Scientist: The target is an ABM domain-containing protein from Sordariomycetes, possibly a single domain of it: MASNHGISLHVTVYIDPENVSKFLEYFKPVYDKVVAEPECTFFEVYQSPEDPGTLHWVENWNQTTDWLLNVQIPKDYYKEYFAATEPMFVKPREFKVYNRLGSQYYTAK

The starting design is a nanobody: QLQLVESGGGLVQAGGSMRLSCAASRNIIHDLVGWHRQAPGKQRELVAKIFDDLTAYADSVKGRFTISRDNTKNTVYLQMNSLKVEDTAVYYCAALDFAKKKLYWGQGTQVTVSS

Predicted structure:
């Protein structure tokens, strides 16, 4: 039995600033599905003030990276998002994974 | 249809290294791609998976095997270091096509580790 505080997946995408609204239209349906998953414990999207076409978001999961690749990523509801948004990227999307440190270092009001 | 062709297998001494390649017939950047292996008389088992920059490994190969890819060549690699006799198996490349909900397999490449 593994005990951990879950992971945080940090994603950055790079798109033409003129396409940000269109990207978010494709993104929202997947966002709605992801936040409805009981394993997703936090989700927030950010925009770079210096480069408006740079978006970043954080997804916290109460699961492991192995679970993410074996269970979550294979879900069908990603397919339209991947297909529609990949052509919009002006450079490759970036993923980074962090271990969450637990409730001692987490606050939301 | 997606076709996958493995290469790079062969005979190697224990402690040695070998790199396997999986060439795809189309861009697989959006596919969940993995290496599996099947030793004689055993069930096929997952060795490693890659999706974008995310990777996962079976416990038995962590620290010894590395999965990677070259998107310009539609190719996924498995670098195998510190090989053991127990790594002897046919190694298969697999890719999950999300749109079709279909898992495609290559024909396999034999890896034989001798002591």

How does it sit?

Colleague: These structures and binding changes are a model's predictions, not observations. Numbering is sequential along each chain, with no antibody scheme. In the binder's CDR2, Phe51, Leu54 and Ala56 cover a largely hydrophobic target patch including Leu9, Leu69, Ile73 and Phe95. Binder Lys49 hydrogen-bonds to target Asn70, and binder Asp52 forms a salt bridge with target Arg93. CDR1's His30 meets target Glu86, while CDR3's Phe98 rests against target Ile73, Pro74, Lys79 and Phe82.

Scientist: Taking that as the baseline, is the K101H mutant a stronger or weaker binder?

Colleague: Far stronger, as predicted. In CDR3, Lys101 has no stable partner, whereas histidine lies against target Asp76 and Lys79. A compact, mostly neutral ring probably suits that lysine's neighbourhood better than another positive charge. CDR1 also gains contacts with target Pro92 and Arg93. This becomes the baseline.

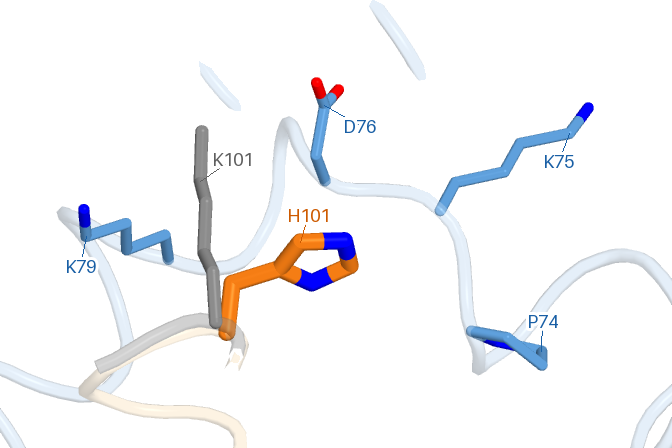
K101H near target Pro74, Asp76 and Lys79, with the old side chain gray, the new orange and target residues blue. Each close-up shows one of several predicted models, with close polar atoms joined by dashes; the discussion ignores those that don't recur across predictions.

Scientist: Does H30Y give better affinity?

Colleague: No, predicted affinity is about equal. Tyrosine keeps histidine's packing against target Pro92 and Arg93 and adds Glu86 and Phe89, but a backbone hydrogen bond to Arg93 goes, perhaps cancelling the gain. The baseline stays.

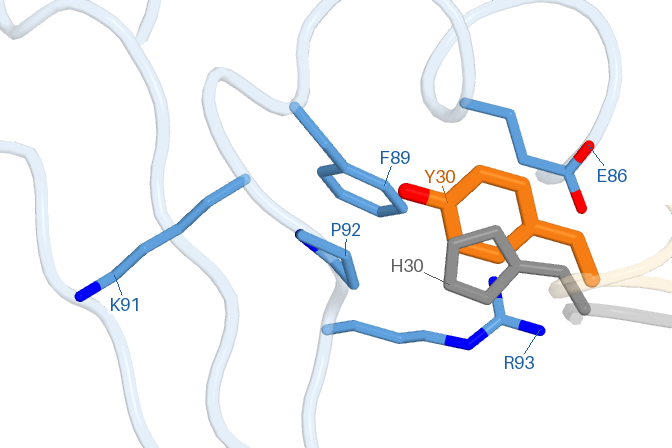
H30Y near target Glu86, Phe89, Pro92 and Arg93.

Scientist: With L32V, is binding tightened or loosened?

Colleague: Greatly loosened, in the model. CDR1's Leu32 only grazes target Leu69 and Pro74, yet the valine mutant cannot be placed reliably. Those light contacts don't explain the loss.

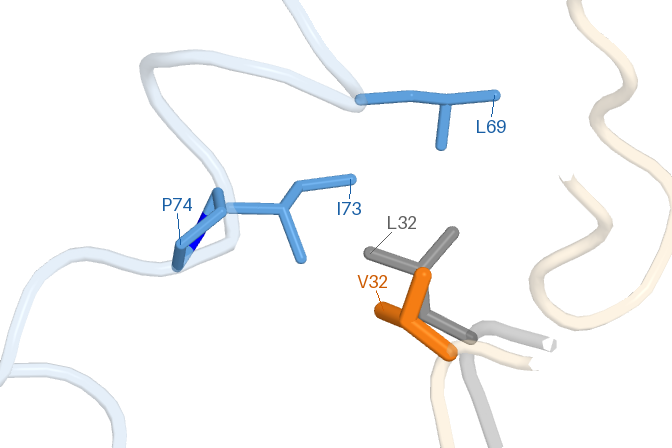
L32V near target Leu69, Ile73 and Pro74.

Scientist: Is the mutant with L32W and D53G stronger or weaker?

Colleague: Predicted to be far weaker, with no dependable binding arrangement. CDR2's Asp53 only brushes target Phe95, so both original residues are peripheral. Tryptophan's bulk or glycine's flexibility might disturb the binder's loops.

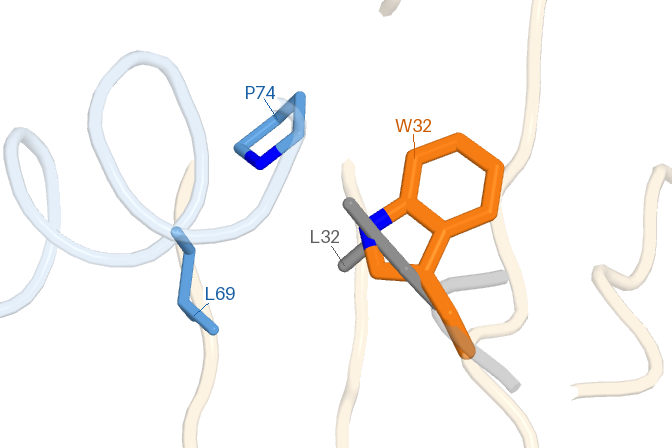
L32W near target Leu69 and Pro74.

Scientist: Does F98L improve affinity?

Colleague: Yes, computed affinity is better. Leucine keeps phenylalanine's contacts with target Ile73 and Phe82, and binder His101 gains a hydrogen bond to the backbone of target Pro74, although binder His30 loses contacts. The smaller side chain may let CDR3 settle more comfortably. The change is kept.

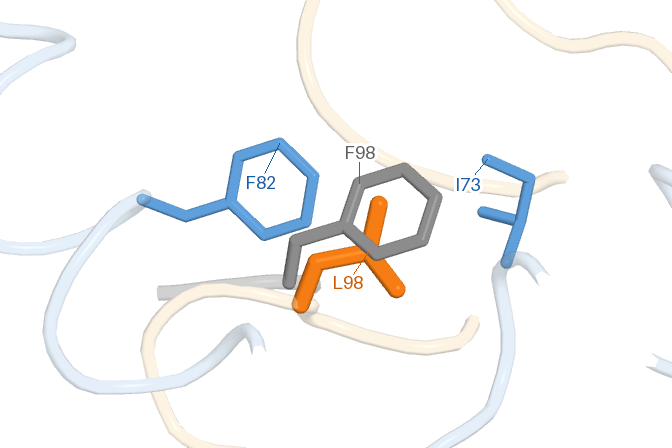
F98L near target Ile73 and Phe82.

Scientist: Does L98V tighten or loosen binding?

Colleague: Seemingly neither, in the prediction. The shorter valine holds target Phe82 but loses Ile73. New CDR2 contacts with target Leu9 and the Phe95 backbone may compensate. Leucine stays.

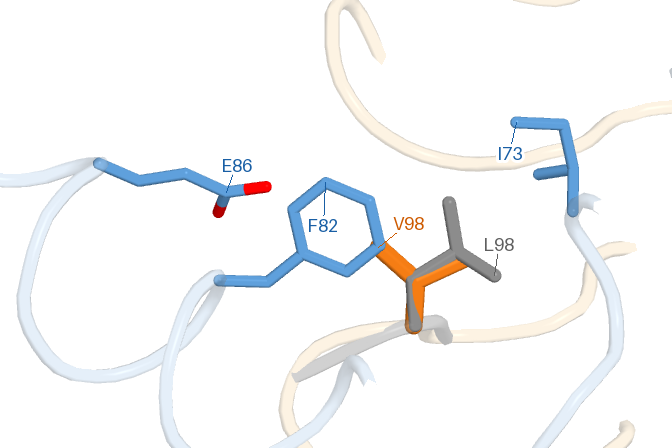
L98V near target Ile73, Phe82 and Glu86.

Scientist: Do D52M and A99M together make a stronger or weaker binder?

Colleague: Neither, it's modelled about on par with the baseline. Binder Met52 keeps aspartate's contact with target Phe95 and adds Arg93. In CDR3, Met99 keeps alanine's contacts with target Phe82 and Ala83 and adds Glu86. The extra reach brings no evident benefit, and neither is kept.

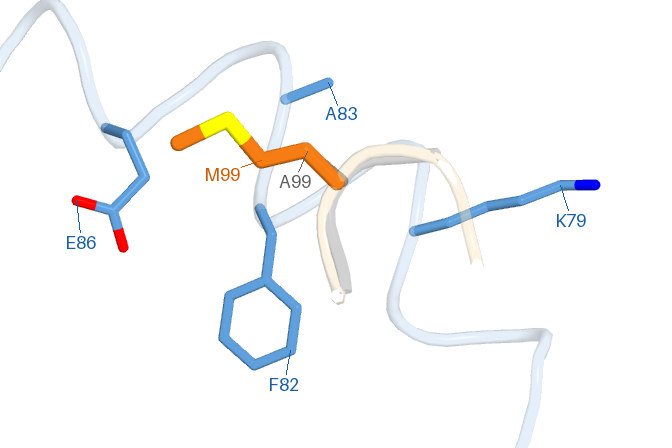
A99M near target Phe82, Ala83 and Glu86.

Scientist: Does K100E give better affinity?

Colleague: No, about equal affinity is expected. Either CDR3 side chain merely skims target Lys79, probably too lightly for the charge reversal to matter. Lysine stays.

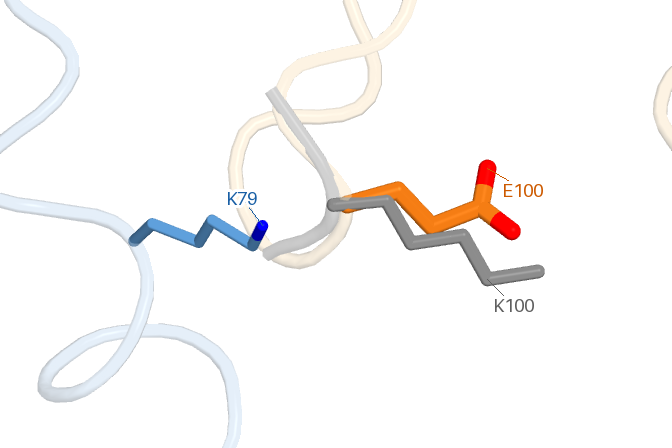
K100E near target Lys79.

Scientist: With H30Y and F51L, is binding tightened or loosened?

Colleague: Tightened, by the look of the prediction. Binder Tyr30 adds target Arg93 to histidine's contacts with Glu86 and Phe89. Binder Leu51 trades target Phe82 for Leu69 while keeping Ile73 and Phe95. H30Y alone makes little difference on an earlier baseline, which hints at leucine's fit or a joint effect, but doesn't settle it. Both are carried forward.

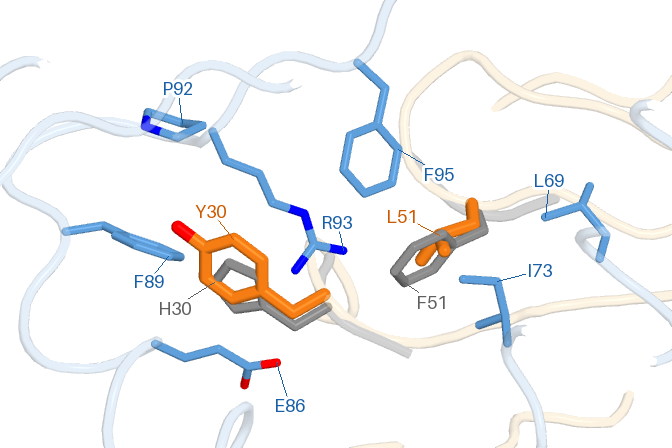
F51L and H30Y near target Leu69, Ile73, Glu86, Phe89, Arg93 and Phe95.

Scientist: Is the mutant with L96F and H101K stronger or weaker?

Colleague: Weaker, the model says. CDR3's Leu96 rests on target Pro74, while phenylalanine finds no lasting contact. Binder Lys101 keeps histidine's contacts and even adds a salt bridge to target Asp76. The lost packing may matter, but the two changes can't be separated here.

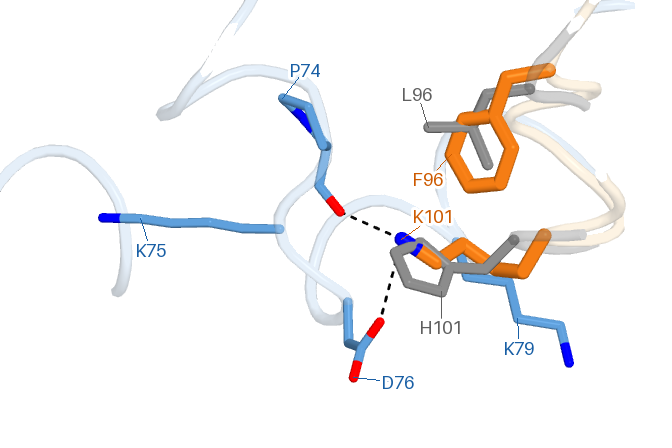
H101K and L96F near target Pro74, Asp76 and Lys79.

Scientist: Does A99Y improve affinity?

Colleague: No, predicted affinity is far poorer. Alanine nestles against target Phe82 and Ala83, but tyrosine keeps only Ala83, and CDR1 and CDR2 lose contacts too. Since methionine seems tolerated here, the rigid ring is a likelier problem than length.

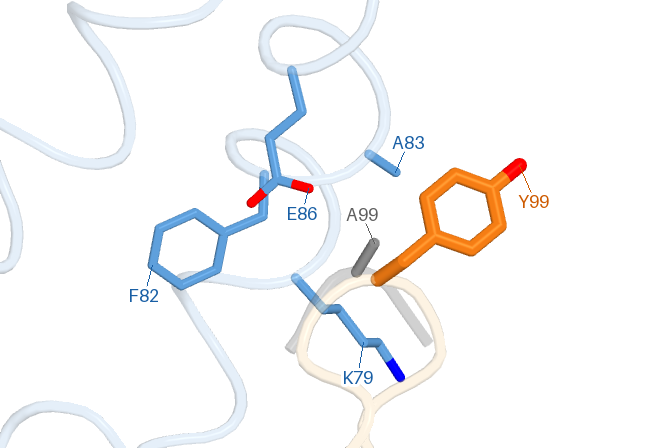
A99Y near target Phe82 and Ala83.

Scientist: Do L98P and H101K tighten or loosen binding?

Colleague: They loosen it sharply in the model. The original residues span target Ile73, Pro74, Asp76, Lys79 and Phe82, while the mutant has no trustworthy placement. Proline may distort CDR3, though losing histidine could also contribute.

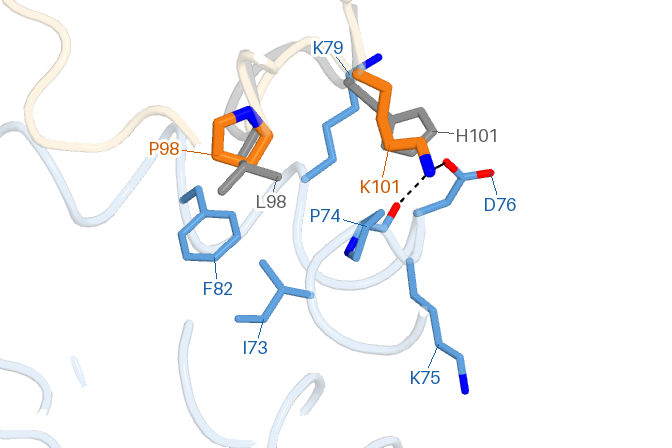
H101K and L98P near target Ile73, Pro74, Asp76, Lys79 and Phe82.

Scientist: Is D52M alone stronger or weaker than the baseline?

Colleague: Neither, it's predicted about on par. Methionine gives up the salt bridge to target Arg93 but lies against that residue and still meets Phe95. Packing apparently substitutes for the charge pair. Aspartate stays.

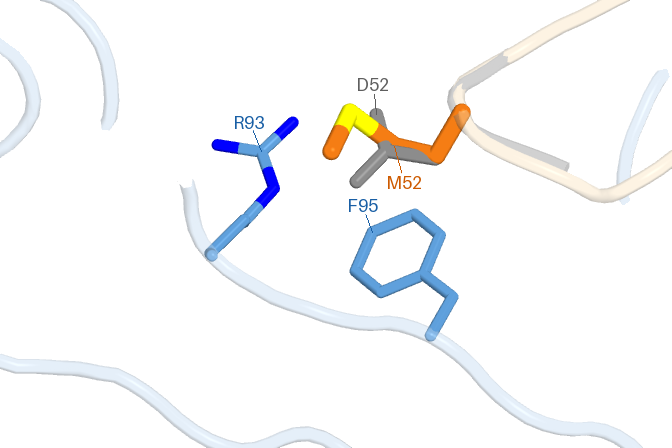
D52M near target Arg93 and Phe95.

Scientist: Do K100E and H101E give better affinity?

Colleague: No, computed affinity is poorer. Binder position 100 remains peripheral. Binder Glu101 still meets target Asp76 and Lys79 but lacks histidine's hydrogen bond to the Pro74 backbone. With K100E alone neutral earlier, H101E is the likelier cause: charged glutamate cannot donate that bond and may repel target Asp76.

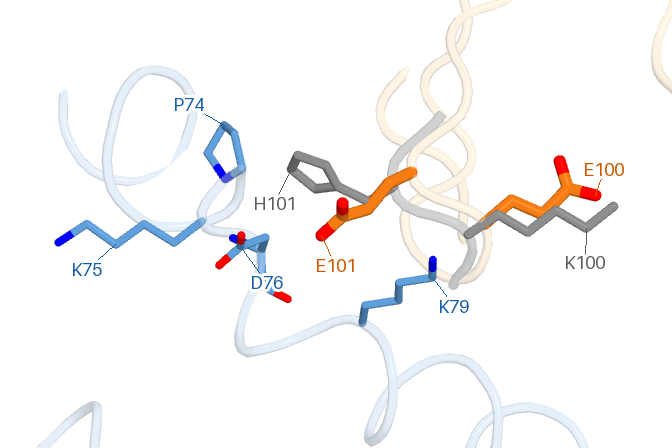
H101E and K100E near target Pro74, Asp76 and Lys79.

Scientist: With A56R, is binding tightened or loosened?

Colleague: Loosened, as modelled. Alanine touches target Asp66 and Leu69. Arginine gains a salt bridge to Asp66 but loses Leu69, and the binder's framework Lys62 loses its own bridge to Asp66. It seems to swap one charge pair for another at the cost of packing.

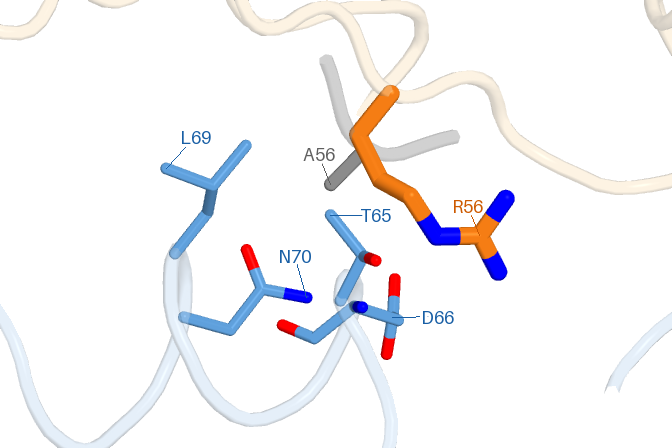
A56R near target Asp66 and Leu69.

Scientist: Is the L98W mutant stronger or weaker?

Colleague: Far weaker, by prediction. Like leucine, tryptophan reaches target Ile73 and Phe82, but binder Leu96 comes off target Pro74, and binder Ala99 off target Phe82 and Ala83. The large ring probably props its neighbours away from the surface.

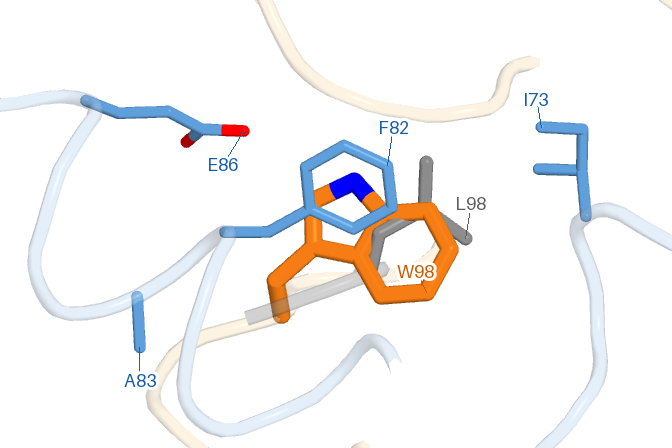
L98W near target Ile73, Phe82 and Ala83.

Scientist: Do Y30R and L54F improve affinity?

Colleague: No, poorer affinity is expected. Binder Arg30 forms a salt bridge with target Glu86 but gives up Phe89 and Arg93. Binder Phe54 exchanges target Leu9 for Lys96, and binder Leu51 loses target Ile73 and Phe95. Either change could be upsetting the hydrophobic fit.

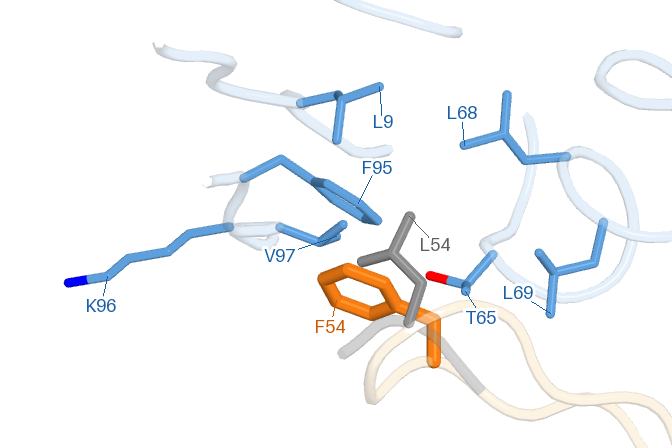
L54F near target Leu9, Leu69, Phe95, Lys96 and Val97.

Scientist: Does L54E tighten or loosen binding?

Colleague: It's predicted to loosen it greatly. Leucine sits among target Leu9, Leu69, Phe95 and Val97, and with glutamate no convincing complex emerges. Burying a charge among those nonpolar side chains is probably too costly.

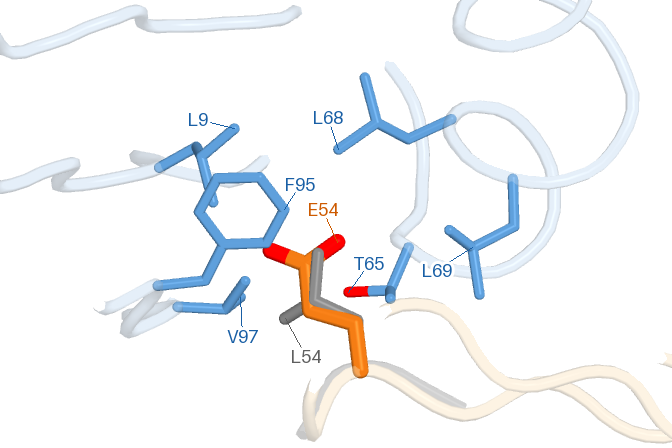
L54E, laid onto the baseline's pose, near target Leu9, Leu69, Phe95 and Val97.

Scientist: Which design is best overall?

Colleague: The one carrying H30Y, F51L, F98L and K101H. Its interface is confidently modelled, and it is predicted to bind far better than the start: QLQLVESGGGLVQAGGSMRLSCAASRNIIYDLVGWHRQAPGKQRELVAKILDDLTAYADSVKGRFTISRDNTKNTVYLQMNSLKVEDTAVYYCAALDLAKHKLYWGQGTQVTVSS

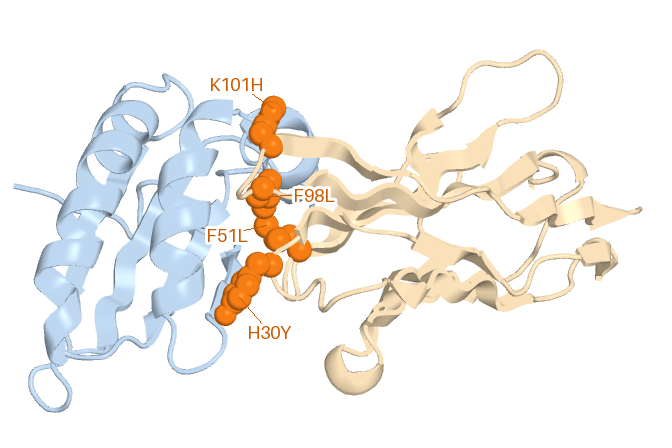
The whole final complex, with the target pale blue, the binder pale orange and side chains that differ from the start as orange spheres.

Scientist: So what does this target want from a binder?

Colleague: The predictions favor medium-sized aliphatic side chains at the centre: binder Leu51 and Leu54 on the patch around target Leu69 and Phe95, and leucine or valine at binder position 98 against target Phe82. Beside them, they favor binder Leu96 on target Pro74, alanine at binder positions 56 and 99, and histidine at 101, which bonds to the target backbone while fitting against its Asp76 and Lys79.

Around that centre, binder Tyr30 covers target Glu86, Phe89 and Arg93, and binder Lys49 and Lys62 pair with target Asn70 and Asp66. Binder position 52 accepts aspartate or methionine, and 100 either charge.

The predictions argue against large rings at binder positions 98 and 99, a negative charge at 54 and probably 101, arginine at 56, and replacing Leu32 despite its light contact. Here, a new salt bridge appears to be poor compensation for lost packing.